# Mutating a minibinder against Ves

The binder covers a surface of the bacterial environmental stress-induced protein Ves that is made mostly of strands and loops. Leucine, methionine and glycine residues offer places to pack, with acidic side chains and arginines around them.

Target sequence: MEFFDIRKVPVSLWRNGAGETREICCFPPATRDFNWRASIASLANSGDFPVFPQVDRVMTLLEGSEVVLDAGKAFRHTLKRYQPFTFAGDQQVKAEVTRGMSMDFNIMTHRDRCRAKVRVADRTFTTFGTRGGVVYVLSGEWQLEDKLLSPDQGAWWQQGTHTLRLLKNEGQLLFSEITYL

Starting binder, 93 residues: NSPEDSEGLTRLQKYRISRIILRAFLIYYRDFRRRFRAYRGSRRLRAELEEQDERYRGRLRQRADRFRRERREAGREDDPEDDELLRQVEAAL

Predicted starting complex, target first:
């Protein structure tokens, strides 16, 4: 299990100038042929997404301006805050950002090896031990093992049963559950 | 195969991109701060907004520091528009 704080994650600038990315994890690490990957992107301009062959994506708007994902005849979808949207990563997609910046959580999975389900949790829960996971605190205070997690903080794991405890009356946490095929 | 691959970016490209990112976030933060200043609801939600404001100020500082570094490394420290952008960032902080 690895803990992270996005304030300490290095930033990669996009070549096309449309945004930046903080990679949370990539499994296996440092490979273009990953099973699954988690990142946070900040979009500053409209632009095309790169195509990722054989990859599915779940994208969740965290903060900022709404983003329209336009894949022509395949779909046109407006990301709403905390509402995950699943789409094929090998689809040609243009992101439209009309004002300011958005901040988006991304889970990418290799279609033949695993799949992801992403949800916002608002109460204590326990995970399935055969599944991977990523948790990212949106609001409130949470406990995972003996660690306290606040907004901008989270953890990821490849396997194991974990309990995410909400410590106060209200809080939200983005949970990405990875099921291996 | 990642859109985030910044390998091979020139110093000038890093400078220009970091400026775009800083400017976009400043716009977003100004909108947030305006809404925060206008908020007159519950004390608990106001406290949450204060915590969020501190996080956003940290992000604004981080992006400004990156822009200053990339500007210096690109040899572009005498652009008046960049000086104005940085003044606007300081005024927002």
């Amino acid at each position: 299990m690895e803990f992270f704080d996005i304030r300490k994650v290095p930033v990669s600038l996009w070549r096309n100038g449309a945004g930046e990315t903080r990679e949370i994890c990539c499994f296996p690490p440092a490979t273009r042929d990953f099973n699954w990957r988690a990142s946070i992107a900040s979009l500053a301009n409209s632009g095309d997404f790169p195509v990722f062959p054989q990859v599915d994506r779940v994208m969740t708007l965290l903060e900022g301006s709404e983003v329209v994902l336009d894949a022509g005849k395949a779909f046109r979808h407006t990301l709403k805050r905390y509402q995950p949207f699943t789409f094929a990563g090998d689809q040609q997609v243009k992101a439209e950002v009309t004002r300011g910046m958005s901040m988006d959580f991304n889970i990418m999975t290799h279609r033949d090896r695993c799949r992801a389900k992403v949800r916002v949790a608002d109460r204590t829960f326990t995970t399935f031990g055969t599944r991977g996971g990523v948790v990212y605190v949106l609001s409130g205070e949470w406990q995972l093992e003996d660690k306290l997690l606040s907004p901008d903080q989270g953890a990821w794991w490849q396997q194991g049963t974990h309990t995410l405890r909400l410590l106060k009356n209200e809080g939200q946490l983005l949970f990405s559950e990875i099921t291996y095929l | 195969n990642s859109p985030e691959d910044s390998e091979g970016l020139t110093r000038l490209q890093k400078y220009r991109i970091s400026r775009i990112i800083l400017r976009a976030f400043l716009i977003y933060y100004r909108d947030f701060r305006r809404r925060f200043r206008a908020y007159r609801g519950s004390r608990r939600l106001r406290a949450e907004l204060e915590e969020q404001d501190e996080r956003y100020r940290g992000r604004l500082r981080q992006r400004a520091d990156r822009f200053r570094r990339e500007r210096r490394e690109a040899g572009r420290e005498d652009d008046p528009e960049d000086d104005e952008l940085l003044r606007q960032v300081e005024a927002a902080l």

The binder's N-terminal loop lies along target Leu13, Trp14 and Arg15. Its helix 1 crosses target Met101, and its helix 2 faces target Glu20, Glu63 and Asp152.

All structures and outcomes here come from computation, with nothing measured at the bench. Each variant is made from the best design so far and compared with it, and mutations always refer to the binder.

## E4W/Q62Y

What happens with tryptophan at loop position 4 and tyrosine at position 62 of helix 2?

Prediction: The variant underperforms in silico and is dropped. Originally, binder Glu4 touches target Trp14, hydrogen-bonds to Thr21 and pairs with Arg37, while binder Gln62 hydrogen-bonds to the target's Arg7 backbone. A bulky ring may be hard to accommodate, but the variant cannot be placed reliably, so the cause is uncertain.

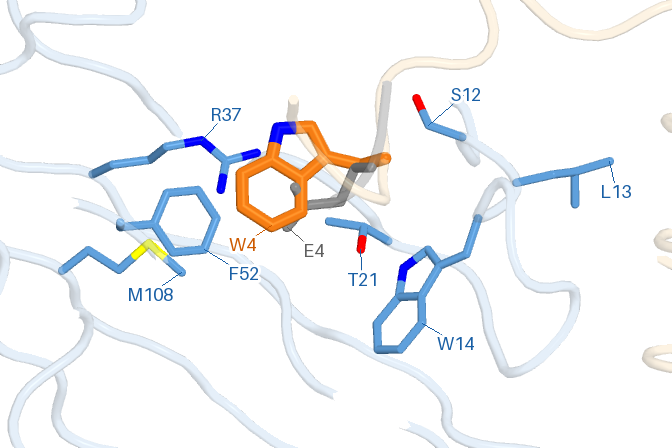
E4W, with the old side chain gray, the new one orange, and target residues including Trp14, Thr21 and Arg37 blue. The close-ups each come from a single predicted structure, whose polar contacts are dashed; the text counts only contacts that most of the models share.

## L9A/R55M

How does the binder respond to alanine at loop position 9 and methionine at position 55 of helix 2?

Prediction: Predicted binding is greatly reduced, and the starting design stays. Binder Leu9 normally rests against target Arg15, and binder Arg55 lies on target Pro151 while forming a salt bridge with Asp152. Alanine has less reach and methionine no charge, so either could be responsible. No dependable structure of the variant settles the matter.

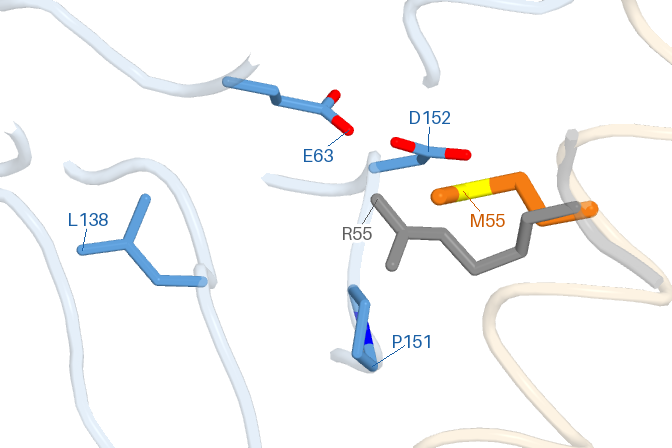
R55M near target Pro151 and Asp152, with the variant laid onto the earlier design's pose.

## N1D/P3I

What do aspartate and isoleucine do at the binder's N-terminal tip?

Prediction: Predicted binding is essentially unchanged, and neither is kept. Binder Asn1 only grazes target Arg32, whereas Asp1 pairs with target Arg37 and touches Phe52. Binder Ile3 gives up the proline's packing against target Pro50 and Phe52, and binder Lys14 gains contact with target Leu13. These gains and losses may cancel.

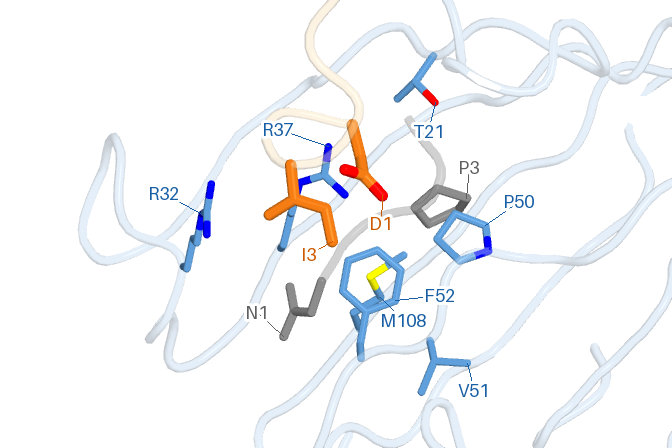
N1D/P3I near target Arg37, Pro50 and Phe52, with the old binder laid onto the new pose.

## S2P/R63Y

What follows from proline at loop position 2 and tyrosine at position 63 of helix 2?

Prediction: The modelled interaction gets much stronger, making this the best design so far. Binder Arg63 pairs with target Glu20 and hydrogen-bonds to Ser42, but sits near the target's positive Arg22. Its replacement, Tyr63, hydrogen-bonds to target Glu20 and leans on Met101, while binder Arg66 takes up a salt bridge to that glutamate. Binder Pro2 loses the serine's hydrogen bond to target Arg37. Relief of charge repulsion is a plausible explanation, although the two mutations are not separated.

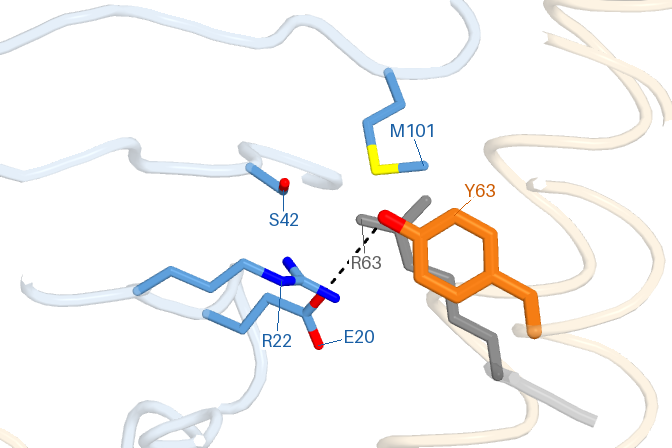
R63Y beside target Glu20, Arg22, Ser42 and Met101.

## P2N/R76Q

How do asparagine at position 2 and glutamine at position 76, both in loops, affect the design?

Prediction: It performs about the same in silico, so both are left behind. Binder Pro2 has no stable partner, and Asn2 merely brushes target Arg32. Binder position 76 makes no lasting contact with either side chain, which fits the neutral result.

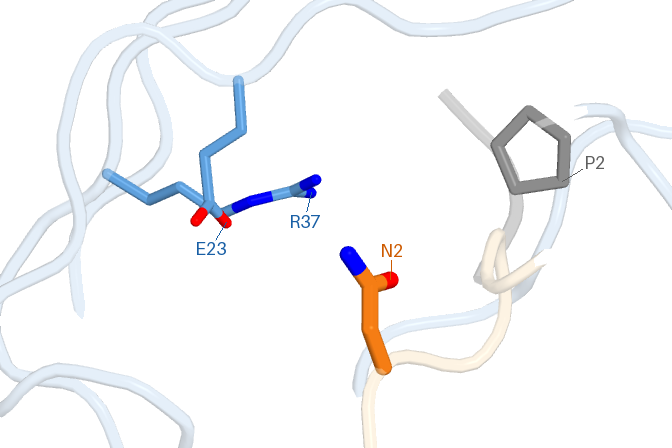
P2N near target Glu23 and Arg37, with the old binder laid onto the new pose.

## A24S/R66H

What comes of serine at position 24 of helix 1 and histidine at position 66 of helix 2?

Prediction: This pair underperforms badly in silico and is discarded. Binder Ala24 nestles against target Ala44, Gly100 and Met101, where a hydroxyl could be costly to bury. Binder Arg66 pairs with target Glu20, a role that the shorter, mostly neutral histidine may fill poorly. Both explanations are tentative, since the variant has no trustworthy bound structure.

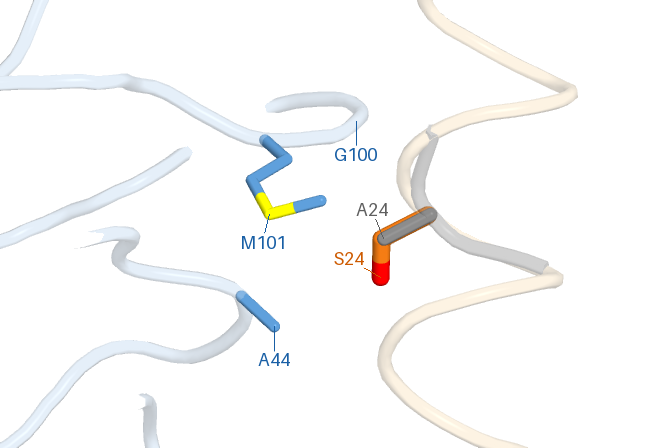
A24S beside target Ala44, Gly100 and Met101.

## Y63R/E73R

What if helix 2 carries arginine at both positions 63 and 73?

Prediction: The modelled interaction gets weaker, and both are rejected. Binder Arg63 recovers its bonds to target Glu20 and Ser42 and still touches Met101, but again approaches target Arg22. Binder position 73 has no persistent contact before or after, so losing the tyrosine is the likelier cause.

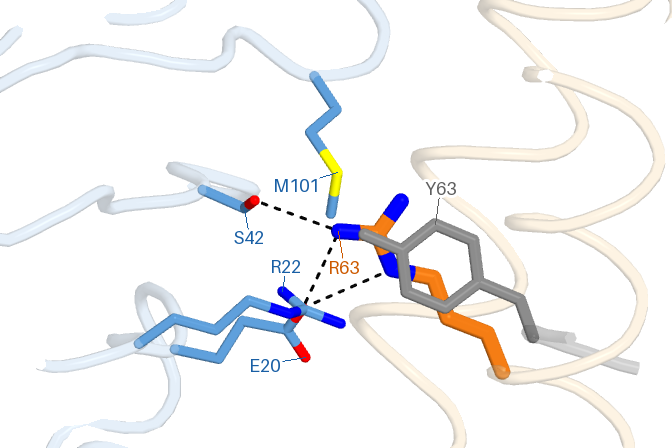
Y63R among target Glu20, Arg22, Ser42 and Met101.

## K14Y/F25M

How does helix 1 fare with tyrosine at position 14 and methionine at position 25?

Prediction: Predicted binding holds roughly level, and the pair is not adopted. Binder position 14 still lies against target Leu13, and binder position 25 against target Met101. The new side chains appear to supply comparable nonpolar surface.

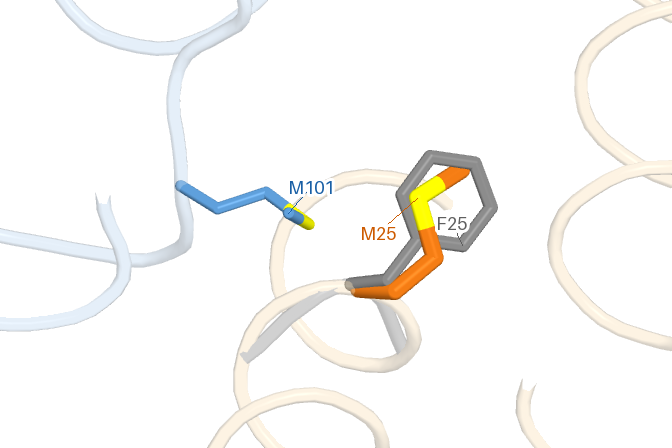
F25M next to target Met101.

## I20N/Y28F

What is the effect of asparagine at position 20 and phenylalanine at position 28, both in helix 1?

Prediction: The variant outperforms the best design so far in silico, and both mutations are carried forward. Binder Tyr28 touches target Gly64 and hydrogen-bonds to its backbone. Without the hydroxyl, Phe28 packs against target Glu63 and Gly64. Binder position 20 only skims target Gly17, Ala44 and Asn45 in either form. A plain ring may sit better here, but the contacts do not reveal which mutation helps.

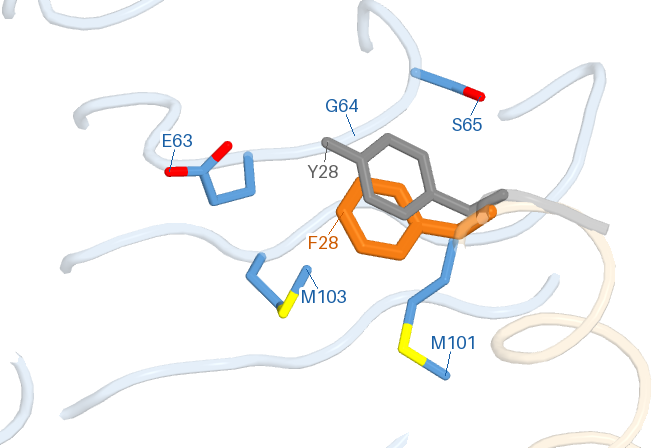
Y28F near target Glu63, Gly64, Met101 and Met103.

## R44H/Q62Y

What do histidine at position 44 and tyrosine at position 62 bring to helix 2?

Prediction: The modelled interaction is about as strong as before, and neither is retained. Binder His44 hydrogen-bonds to target Glu170 in place of the arginine's salt bridge. Binder position 62 remains marginal, shifting from target Arg7 toward Val11 and Arg22. Binder Asn20 also gains hydrogen bonds to target Asn45 and the Gly17 backbone. Tolerance of Q62Y here hints that E4W causes the loss in their earlier pairing.

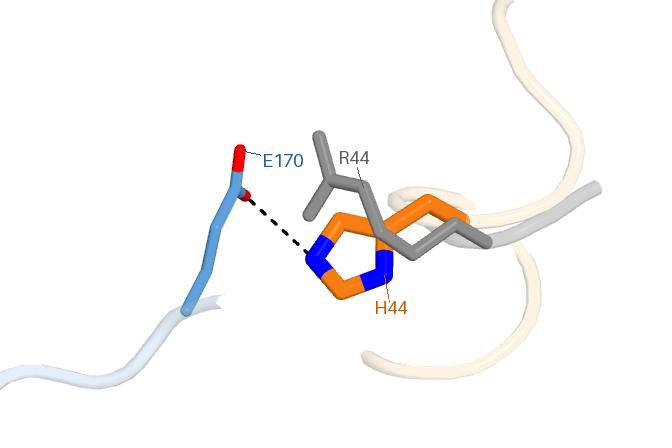
R44H beside target Glu170.

## Q52K

What happens when lysine replaces glutamine at position 52 of helix 2?

Prediction: Predicted binding is improved, and Q52K joins the best design so far. Binder Gln52 hardly reaches target Arg81, whereas Lys52 forms a salt bridge with target Glu63. That pairing apparently outweighs the lysine's closeness to target Arg81, as well as changes at binder Arg59, which loses its bridge to target Asp152 and nears Arg22.

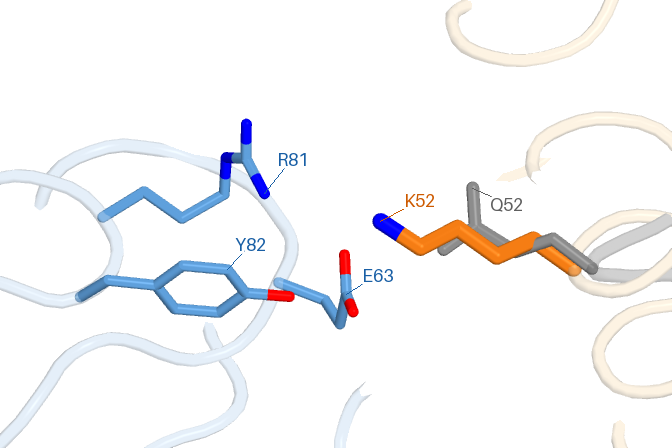
Q52K with target Glu63, Arg81 and Tyr82.

## F28Q/Y63R

How does the design respond to glutamine at position 28 of helix 1 and arginine at position 63 of helix 2?

Prediction: Predicted binding falls sharply, and the variant is set aside. Binder Phe28 covers target Glu63, Gly64 and Met103, while Gln28 meets target Gly64 and Met101. Binder Arg63 again pairs with target Glu20 close to Arg22. Lost aromatic packing and renewed repulsion may both contribute.

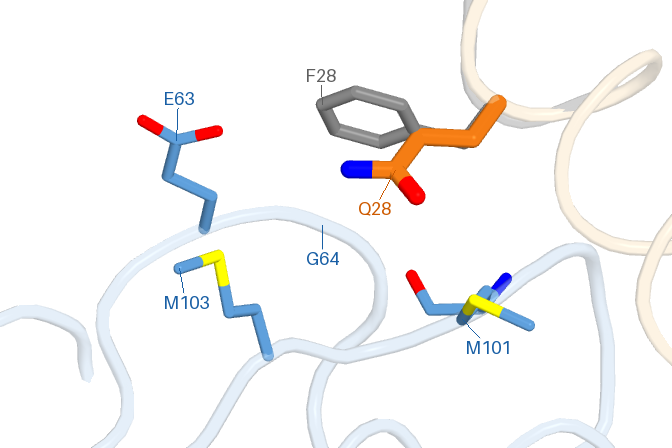
F28Q among target Glu63, Gly64, Met101 and Met103.

## R66K

What does exchanging arginine for lysine do at position 66 of helix 2?

Prediction: Lysine underperforms in silico, so arginine stays. Binder Arg66 forms a salt bridge with target Glu20, but Lys66 makes only glancing contact with target Val11 and Leu13. Since the charge is the same, arginine's reach or its broad hydrogen-bonding group probably matters.

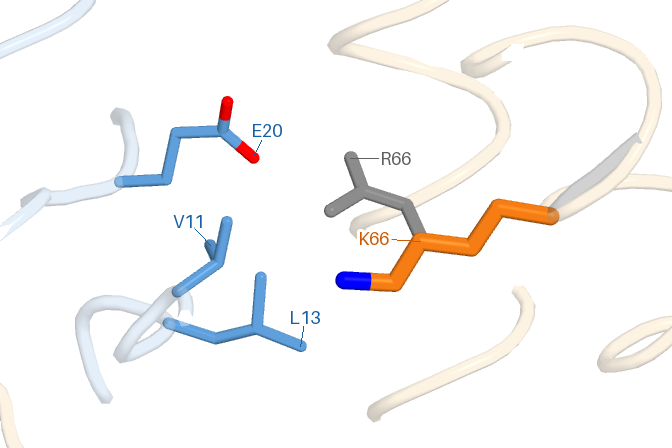
R66K near target Val11, Leu13 and Glu20.

## P3Y

How does tyrosine compare with proline at loop position 3?

Prediction: The two perform much alike in silico, and proline remains. Binder Pro3 rests on target Pro50 and Phe52. Tyr3 instead meets target Phe49 and Pro50 and makes a backbone-to-backbone hydrogen bond with Arg15. The loop seems to have alternative arrangements of similar value.

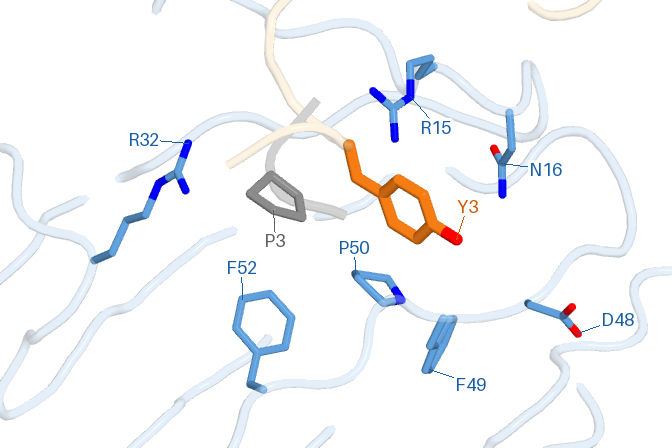
P3Y with target Arg15, Phe49, Pro50 and Phe52.

## P2N/E51A

What results from asparagine at loop position 2 and alanine at position 51 of helix 2?

Prediction: No clear change in predicted binding appears, and neither is kept. Binder Asn2 loosens the proline's contact with target Pro50. Removing binder Glu51 takes a negative charge away from target Glu141 but sacrifices packing against Pro151, possibly an even trade.

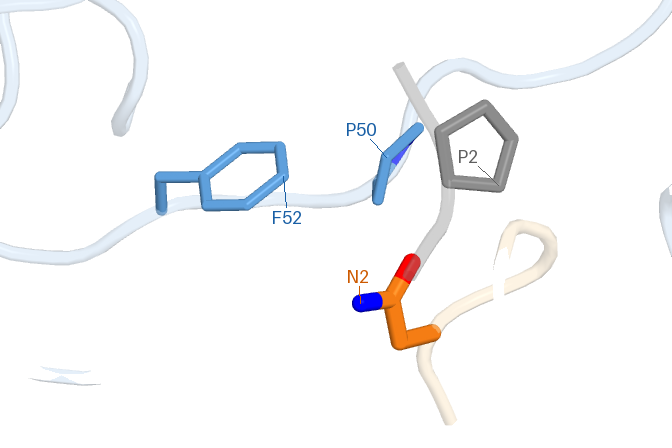
P2N near target Pro50 and Phe52, with the old binder laid onto the new pose.

## E4D/Y63R

What if aspartate at loop position 4 accompanies arginine at position 63 of helix 2?

Prediction: The modelled interaction gets much weaker, and both are dropped. Binder position 4 moves from target Trp14 to Ser12, and binder Arg63 once more borders target Arg22. Binder Leu9 and Phe28 lose contact with target Leu13 and Met103, respectively. Binder Arg59 regains salt bridges to target Glu63 and Asp152 without rescuing the variant. Y63R is a recurring suspect, though E4D may add to the loss.

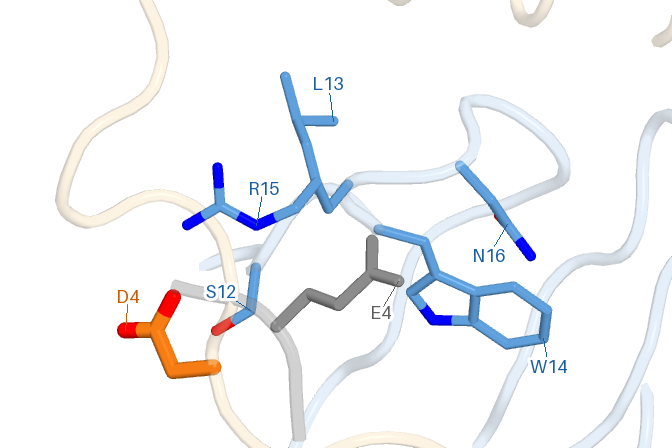
E4D beside target Ser12, Leu13, Trp14 and Arg15.

## E4A

What does trimming loop position 4 to alanine do?

Prediction: Predicted binding is about the same, and glutamate stays. Binder Glu4 lies against target Trp14, and Ala4 touches both that residue and target Leu13. The negative charge seems dispensable in this design.

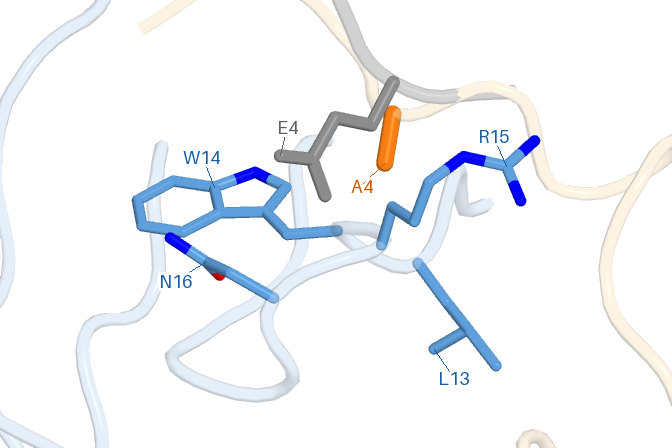
E4A beside target Leu13, Trp14, Arg15 and Asn16.

## S2P/I20N/Y28F/Q52K/R63Y

The best design overall carries these five mutations. It far outperforms the start in silico, and its interface is predicted with confidence.

Final binder: NPPEDSEGLTRLQKYRISRNILRAFLIFYRDFRRRFRAYRGSRRLRAELEEKDERYRGRLRQYADRFRRERREAGREDDPEDDELLRQVEAAL

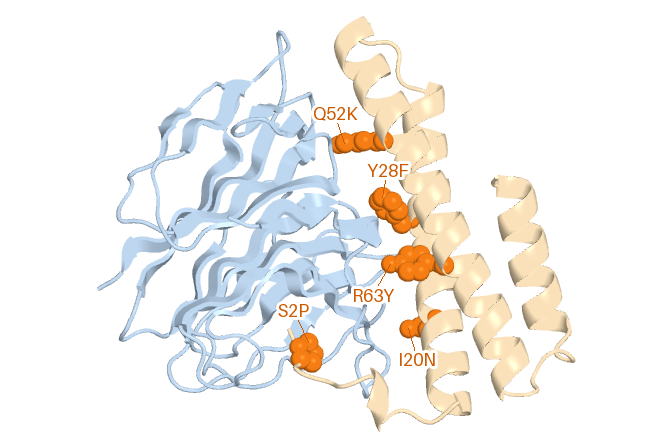
The whole final complex, with the target pale blue, the binder pale orange, and side chains that differ from the start as orange spheres.

## What Ves wants from a binder

On helix 1, the predictions favor nonpolar packing: small Ala24 against target Ala44, Gly100 and Met101, and aromatic Phe28 over target Glu63, Gly64 and Met103. Binder position 25 appears to accept phenylalanine or methionine. These preferences are inferred from paired mutations.

On helix 2, they favor well-placed partners for the target's acids. Single mutations support binder Lys52 opposite target Glu63 and binder Arg66 opposite target Glu20. Neutral Tyr63 on the binder also engages that Glu20, and variants with it consistently beat their arginine counterparts, though another mutation always accompanies the swap. Binder Arg55, facing target Asp152, and binder Leu9 in the loop are worth preserving, since changing them together is very costly.

The binder's N-terminal tip and positions 14, 44, 51 and 62 tolerate some variation. Its position 4 accepts alanine, while tryptophan and aspartate remain suspect. The predictions argue against lysine at binder position 66, and suggest avoiding serine at 24, glutamine at 28, and a positive charge at 63 next to target Arg22.